# Shaping a nanobody against a Vibrio CENP-V/GFA domain protein

Target, a CENP-V/GFA domain-containing protein from Vibrio: MANTGKCLCGNVSLTVESVTGEVLACHCQSCRRWASGAFMPFNAGESIALDGVDSIKIHQSSDHGERAFCSNCGSSLYFFYKPDSTYMVSTGLFEDTSSFSLTKQIFTEEKPSFYELS

Starting nanobody: EVQLVESGGGLVQPGGSLRLSCAASGRISDNYLGGWYRQAPGKGRELVAGIILSSGLKGYADSVKGRFTISRDNAKNTLYLQMNSLRPEDTAVYYCAFKNIFVGDPDGEDYSYWGQGTLVTVSS

The two are predicted to dock like this:
Amino acid sequence: MANTGKCLCGNVSLTVESVTGEVLACHCQSCRRWASGAFMPFNAGESIALDGVDSIKIHQSSDHGERAFCSNCGSSLYFFYKPDSTYMVSTGLFEDTSSFSLTKQIFTEEKPSFYELS
Amino acid sequence: EVQLVESGGGLVQPGGSLRLSCAASGRISDNYLGGWYRQAPGKGRELVAGIILSSGLKGYADSVKGRFTISRDNAKNTLYLQMNSLRPEDTAVYYCAFKNIFVGDPDGEDYSYWGQGTLVTVSS
Repeated sequence: MANTGKCLCGNVSLTVESVTGEVLACHCQSCRRWASGAFMPFNAGESIALDGVDSIKIHQSSDHGERAFCSNCGSSLYFFYKPDSTYMVSTGLFEDTSSFSLTKQIFTEEKPSFYELS
Repeated sequence: EVQLVESGGGLVQPGGSLRLSCAASGRISDNYLGGWYRQAPGKGRELVAGIILSSGLKGYADSVKGRFTISRDNAKNTLYLQMNSLRPEDTAVYYCAFKNIFVGDPDGEDYSYWGQGTLVTVSS
């Protein structure tokens, strides 16, 4: 499994130690405002490696959550959940997605009716 | 106003090691990236290593991965760069900096503190 992803402009690269392949779709309004659809990360655990860290900006979207993005191209990078120190890493950063599987959906009560995920 | 003082530079042979220190005169909030930058003669300034203070997440330039380690001592407001296996191309003025990376921060987006730099020369 390829374990390094890049933002759209290439300024930021993100490497994970292990990937379970389990992708989550979050339908909450904050995620939909950020991703224009469900935000679909995987759980990268407590540690990731970054290249290009000076091209990263962070929006603290709640007391417990940080949304990191590339300052040059705007690509979402990760959502960091502070209480568990968990990096939820954007699957869109990765070219090889063959091992990814959508296994969970959350905040489905906030999902708009115009789309469905199976 | 926070001031940064670098130390630990000097002349070293290829393959040698140096440890740079950056002491901050006051508290720096967790909304900052703490980083070491370098500028070789005739070159632009480049990020060598950074640490996101809110999470402890670290990042390195490809040219120094496996050789350099950034670390932070929160109790002493000090940022360190351990430089091992030094090469002649590592010769540069090294600057520490703290750059605000949180959008909407009252301290101002993109606000930064910079040191005056410390020279590292790697030569036989």

Residues are numbered sequentially along each chain, without an antibody numbering scheme. All structures and binding effects described here are computed, and none are measured.

The site spans the target's strands and loops from Glu46 to Gln60, plus nearby residues including Glu66, Tyr78, Phe80 and Tyr87. The nanobody's CDR3 loop pairs backbones with target Ile58, while CDR2 lies against Ile48, Leu50 and the aromatic residues. Each variant is compared with the reference, the best design so far. All changes are in the binder.

## Glu109 to Ile

Briefly: what does Glu109 to Ile, in CDR3, do to binding?

Prediction: It impairs it. Glu109 only grazes target Lys57, and Ile makes no lasting contact. Binder Asn100 gains a backbone hydrogen bond to Lys57, while binder Lys99 loses its bond to target Asp54. An exposed hydrophobic side chain may be a poor fit here. The starting design remains the reference.

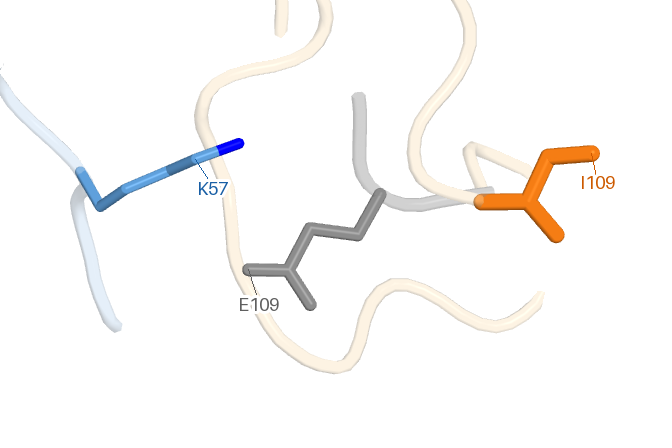
Glu109 to Ile near Lys57, with the old side chain gray, the new one orange and target residues blue. Each close-up shows one of several predicted models, with close polar atoms joined by dashes; some don't hold up in repeat predictions, and the text doesn't count them.

## Leu57 to Ala

In the model, does Leu57 to Ala, in CDR2, tighten or loosen the complex?

Prediction: It tightens the complex. Leu touches target Ile48, Leu50, Tyr78 and Tyr87, whereas Ala keeps only Ile48 and Tyr87. However, binder Ser54 and Ser55 gain hydrogen bonds to target Glu66 and Tyr87, suggesting that the smaller residue lets CDR2 settle closer. Ala57 is carried forward.

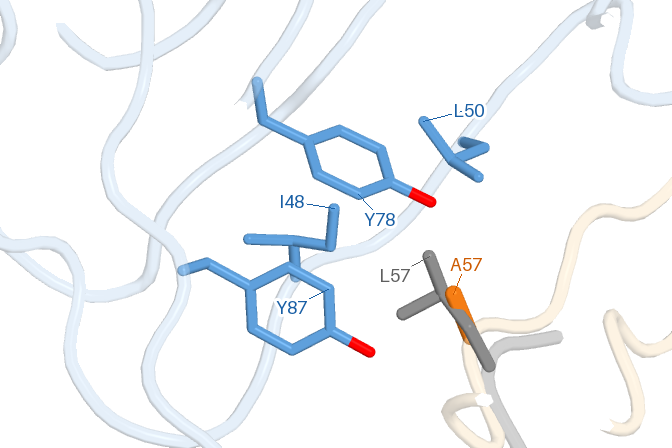
Leu57 to Ala, with target Ile48, Leu50, Tyr78 and Tyr87.

## Ser55 to Gly and Gly104 to Asp

With Ser55 to Gly in CDR2 and Gly104 to Asp in CDR3, is binding stronger or weaker?

Prediction: Stronger. Gly55 gives up Ser's side-chain contacts with target Phe80 and Tyr87 but keeps the backbone hydrogen bond to Tyr87. Where Gly104 had no stable contact, Asp hydrogen-bonds to target His59 and the Gln60 backbone. Binder Gly59 and Tyr60 also gain backbone bonds to target Leu50 and Asp51. Either change could be responsible, and both join the reference.

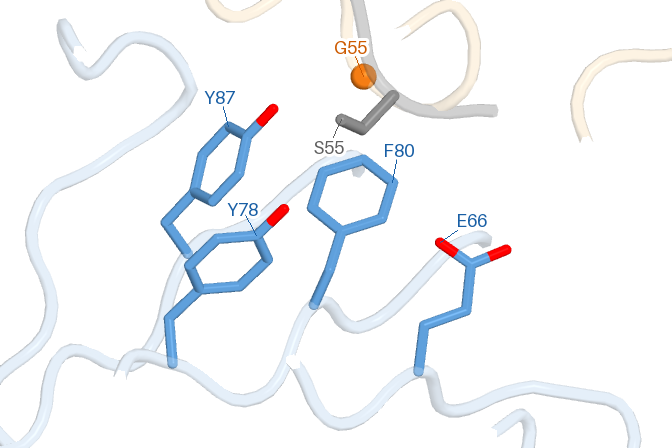
Ser55 to Gly, with target Glu66, Tyr78, Phe80 and Tyr87.

## Asn31 to Arg, Gly108 to Glu and Glu109 to Arg

How do Asn31 to Arg in CDR1, with Gly108 to Glu and Glu109 to Arg in CDR3, affect binding?

Prediction: They improve it. Arg31 just reaches target Gln60, which Asn did not, and neither Glu108 nor Arg109 holds the target. Binder Asp104 now rests against Gln60, but binder Asp30 approaches the like-charged target Glu66. These contacts do not clearly explain the gain. All three changes are kept.

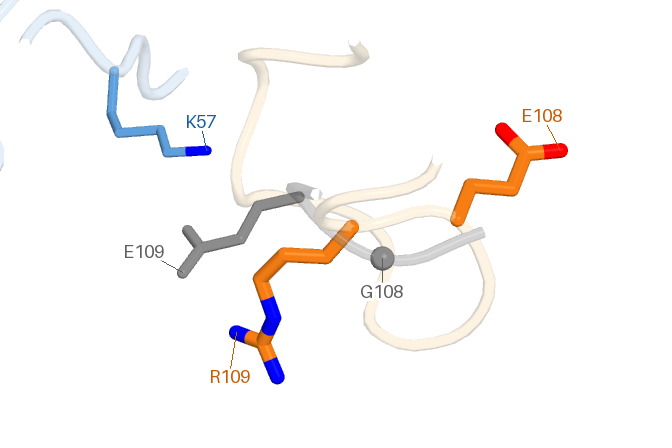
Glu109 to Arg and Gly108 to Glu, with target Lys57.

## Gly55 to Asp, Gly56 to Leu and Asp104 to Thr

Do Gly55 to Asp, Gly56 to Leu and Asp104 to Thr tighten or loosen the modelled complex?

Prediction: They loosen it greatly. Asp55 adds hydrogen bonds to target Tyr78 and Tyr87 but puts a negative charge beside Glu66. Leu56, like Gly, only brushes Tyr87. Thr104 loses Asp's bonds to target His59 and Gln60, and the backbone bonds from binder Gly59 and Tyr60 disappear. Charge repulsion and lost bonds could both contribute. The reference stands.

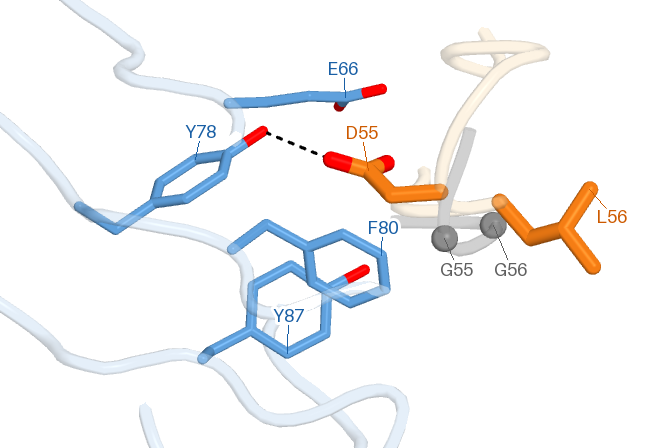
Gly55 to Asp and Gly56 to Leu, with target Glu66, Tyr78, Phe80 and Tyr87.

## Leu53 to Trp and Phe102 to Tyr

Pick the word for binding with Leu53 to Trp in CDR2 and Phe102 to Tyr in CDR3: stronger or weaker?

Prediction: Weaker. Neither residue at position 53 engages the target. Tyr102 retains Phe's contacts with target Ile58, Gln60 and Glu66 and adds a hydrogen bond to Glu66. The contacts leave the decline unexplained, and neither change is kept.

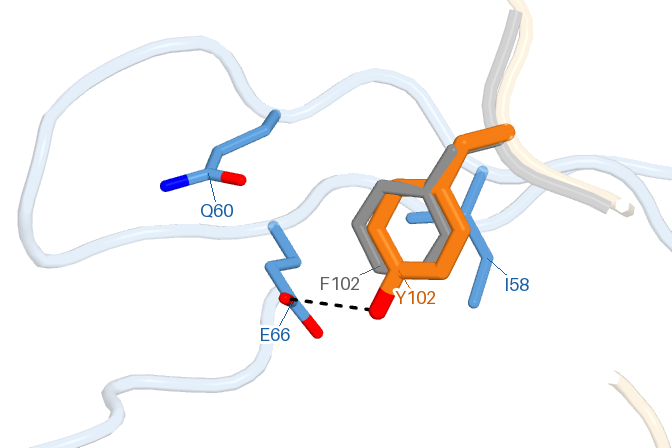
Phe102 to Tyr, with target Ile58, Gln60 and Glu66.

## Val103 to Tyr

Briefly: what does Val103 to Tyr, in CDR3, do to binding?

Prediction: It impairs it. Val sits against target Lys57 and His59 while its backbone pairs with Ile58. Tyr preserves the pairing and the Lys57 contact but loses His59. Compact, branched Val probably fits this strand surface better, and it stays.

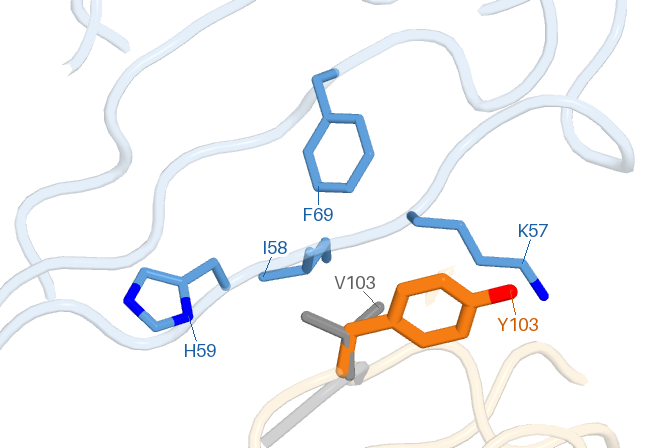
Val103 to Tyr, with target Lys57, Ile58, His59 and Phe69.

## Phe102 to Trp and Val103 to Arg

In the model, do Phe102 to Trp and Val103 to Arg tighten or loosen the complex?

Prediction: They loosen it. Trp102 keeps target Ile58 and Gln60 but loses Glu66. Arg103 trades target His59 for Phe69 and brings a positive charge beside Lys57. The larger pair may disturb the fit of CDR3, although neither change is isolated. Both are dropped.

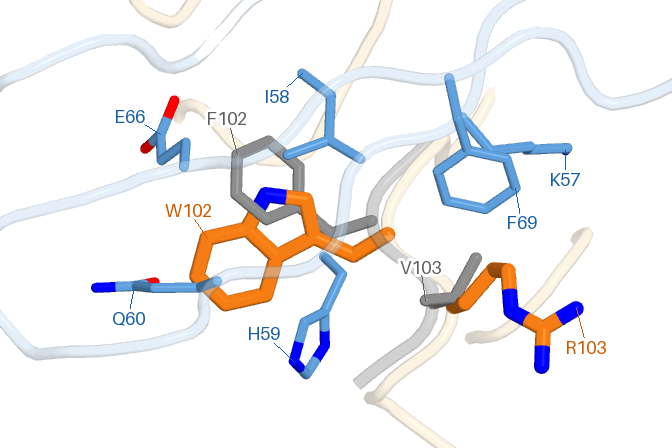
Val103 to Arg and Phe102 to Trp, with target Lys57, Ile58, His59, Gln60, Glu66 and Phe69.

## Arg31 to Leu, Asp104 to Glu and Asp110 to Ser

Is binding stronger or weaker with Arg31 to Leu, Asp104 to Glu and Asp110 to Ser?

Prediction: Much weaker. The model cannot place this variant reliably, so its contacts are unknown. In the reference, Arg31 skims target Gln60, Asp104 bonds to His59 and Gln60, and Asp110 forms a salt bridge with Lys57. Ser cannot supply that charge, which may be part of the cost. The reference is retained.

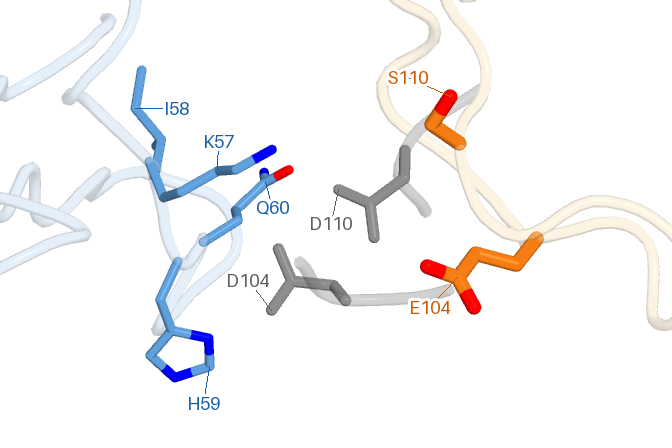
Asp104 to Glu and Asp110 to Ser, laid onto the earlier design's pose, with target Lys57, Ile58, His59 and Gln60.

## Gly55 to Val

What is the effect of Gly55 to Val on binding?

Prediction: It impairs it. Val keeps the backbone bond to target Tyr87 and adds contact with the Phe80 and Tyr87 rings. Yet binder Gly59 and Tyr60 lose their bonds to target Leu50 and Asp51. As may also happen with Ser and Asp, a side chain here seems to shift the binder away from that strand. Gly55 stays.

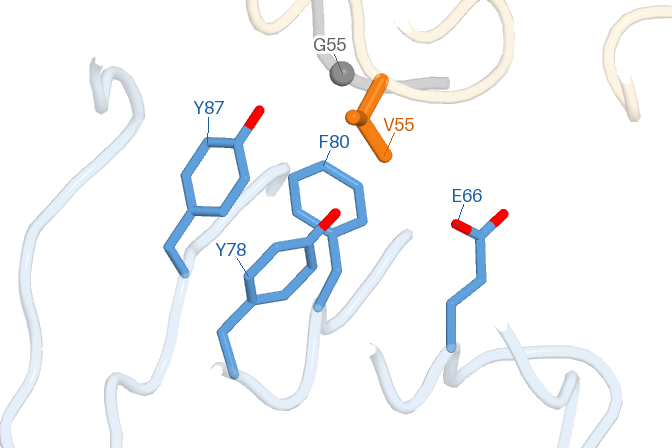
Gly55 to Val, with target Glu66, Tyr78, Phe80 and Tyr87.

## Gly55 to Ser, Phe102 to Tyr and Glu108 to Asp

Do Gly55 to Ser, Phe102 to Tyr and Glu108 to Asp tighten or loosen the modelled complex?

Prediction: They loosen it considerably. Ser55 touches target Phe80 and Tyr87, bonding to Tyr87 through its side chain instead of its backbone. Tyr102 again bonds to target Glu66, and position 108 still makes no stable contact. Binder Tyr60 loses target Asp51, echoing the other replacements of Gly55, though the blame cannot be assigned to one change. None is kept.

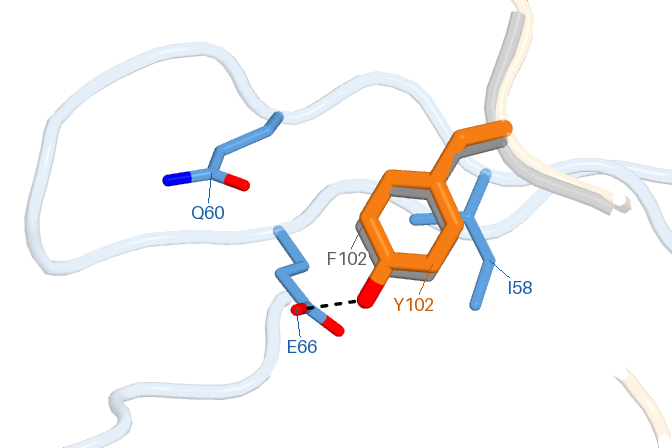
Phe102 to Tyr, with target Ile58, Gln60 and Glu66.

## Arg31 to Val, Leu33 to Phe and Asp104 to Tyr

Stronger or weaker: how does the variant with Arg31 to Val, Leu33 to Phe and Asp104 to Tyr bind?

Prediction: Far more weakly. No dependable arrangement of the complex emerges. In the reference, Arg31 lies at the fringe, CDR1's Leu33 rests on target Val53, and Asp104 bonds to His59 and Gln60. Aromatic rings could crowd the latter two spots, but this is conjecture. The reference holds.

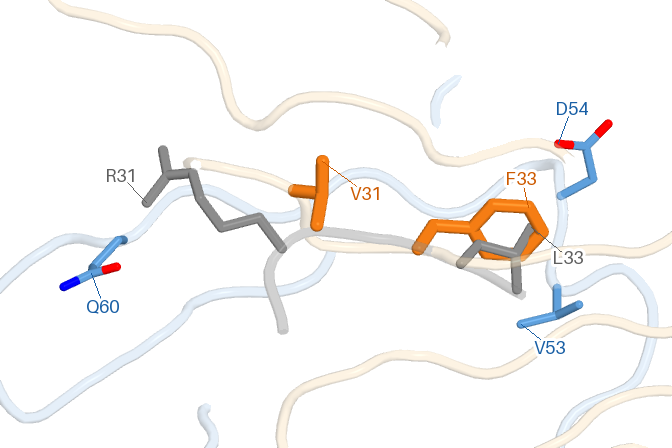
Leu33 to Phe and Arg31 to Val, with target Val53, Asp54 and Gln60.

## Val103 to Trp

Briefly: what does Val103 to Trp do to binding?

Prediction: It impairs it. Trp keeps target Lys57 and the Ile58 backbone pairing but swaps His59 for Phe69. Binder Asp30 gains a salt bridge with target Lys82, while binder Tyr60 loses its bond to Asp51. Tyr, Arg and Trp all forfeit His59, suggesting that large side chains fit poorly here. Val103 remains.

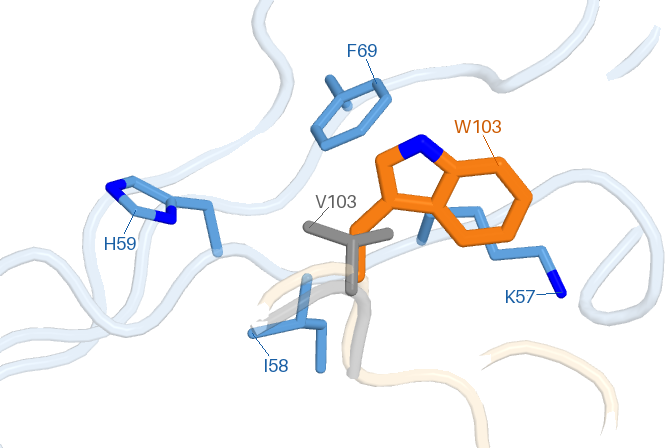
Val103 to Trp, with target Lys57, Ile58, His59 and Phe69.

## Ala57 to Val and Asp104 to Gly

In the model, do Ala57 to Val and Asp104 to Gly tighten or loosen the complex?

Prediction: They loosen it sharply. Val57 adds target Ala49 and Tyr87 to Ala's contacts with Ile48 and Leu50, while Gly104 loses all of Asp's contacts. The backbone bonds to target Leu50 and Asp51 vanish, as does binder Asp110's salt bridge. Crowding in CDR2 and a lost CDR3 anchor are both plausible causes. Neither change is adopted.

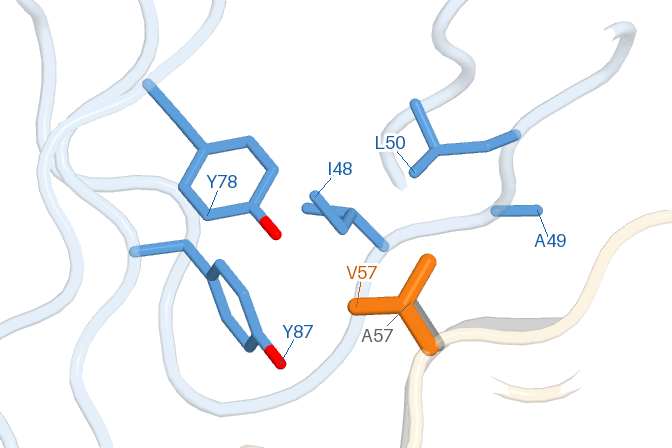
Ala57 to Val, with target Ile48, Ala49, Leu50, Tyr78 and Tyr87.

## Gly50 to Tyr, Gly59 to Leu and Asp104 to Glu

With Gly50 to Tyr and Gly59 to Leu in CDR2, plus Asp104 to Glu, is binding stronger or weaker?

Prediction: Much weaker. Tyr50 presses on target Val53, which Gly scarcely reaches. Leu59 replaces Gly's backbone pairing with target Leu50 by side-chain contacts with Leu50 and Asp51. Binder framework residues Tyr37 and Leu47 lose target Asp54. Glu104 preserves Asp's contacts, so CDR2 bulk is the likelier, though unproven, cause. The reference is unchanged.

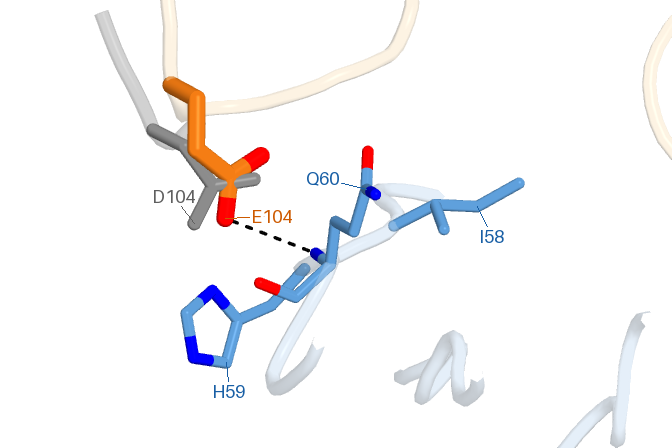
Asp104 to Glu, with target Ile58, His59 and Gln60.

## The resulting design

The best design overall carries Arg31, Gly55, Ala57, Asp104, Glu108 and Arg109. It is predicted to bind far better than the start, with a confidently modelled interface.

Final sequence: EVQLVESGGGLVQPGGSLRLSCAASGRISDRYLGGWYRQAPGKGRELVAGIILSGGAKGYADSVKGRFTISRDNAKNTLYLQMNSLRPEDTAVYYCAFKNIFVDDPDERDYSYWGQGTLVTVSS

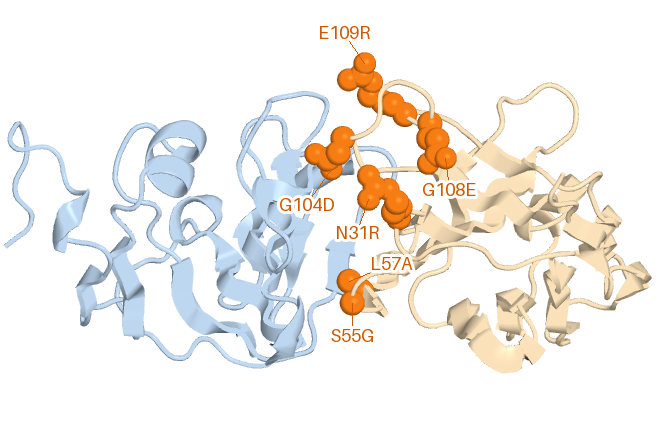
The final complex, with the target pale blue, the binder pale orange and side chains that differ from the start as orange spheres.

## What this target wants

The predictions favor backbone pairing in two places: binder Ile101 and Val103 with target Ile58, and binder residues 58 to 60 with target Leu50 and Asp51. In CDR2, they favor Gly55 beside target Tyr87, small Ala57 against Ile48 and Leu50, and probably Gly at 50 and 59.

In CDR3, they favor compact Val103 against target Lys57 and His59. Less isolated evidence supports Phe102 against Ile58 and Gln60, Asp104 bonding to His59 and Gln60, and Asp110 opposite Lys57. Binder Tyr37, Leu47 and Lys99 hold target Asp54, and Lys65 pairs with Asp51, though none of these is varied.

The predictions argue against large residues at 103, Ile at 109, and added bulk at 55 or 57, where extra side-chain contacts repeatedly come at the expense of hydrogen bonds nearby.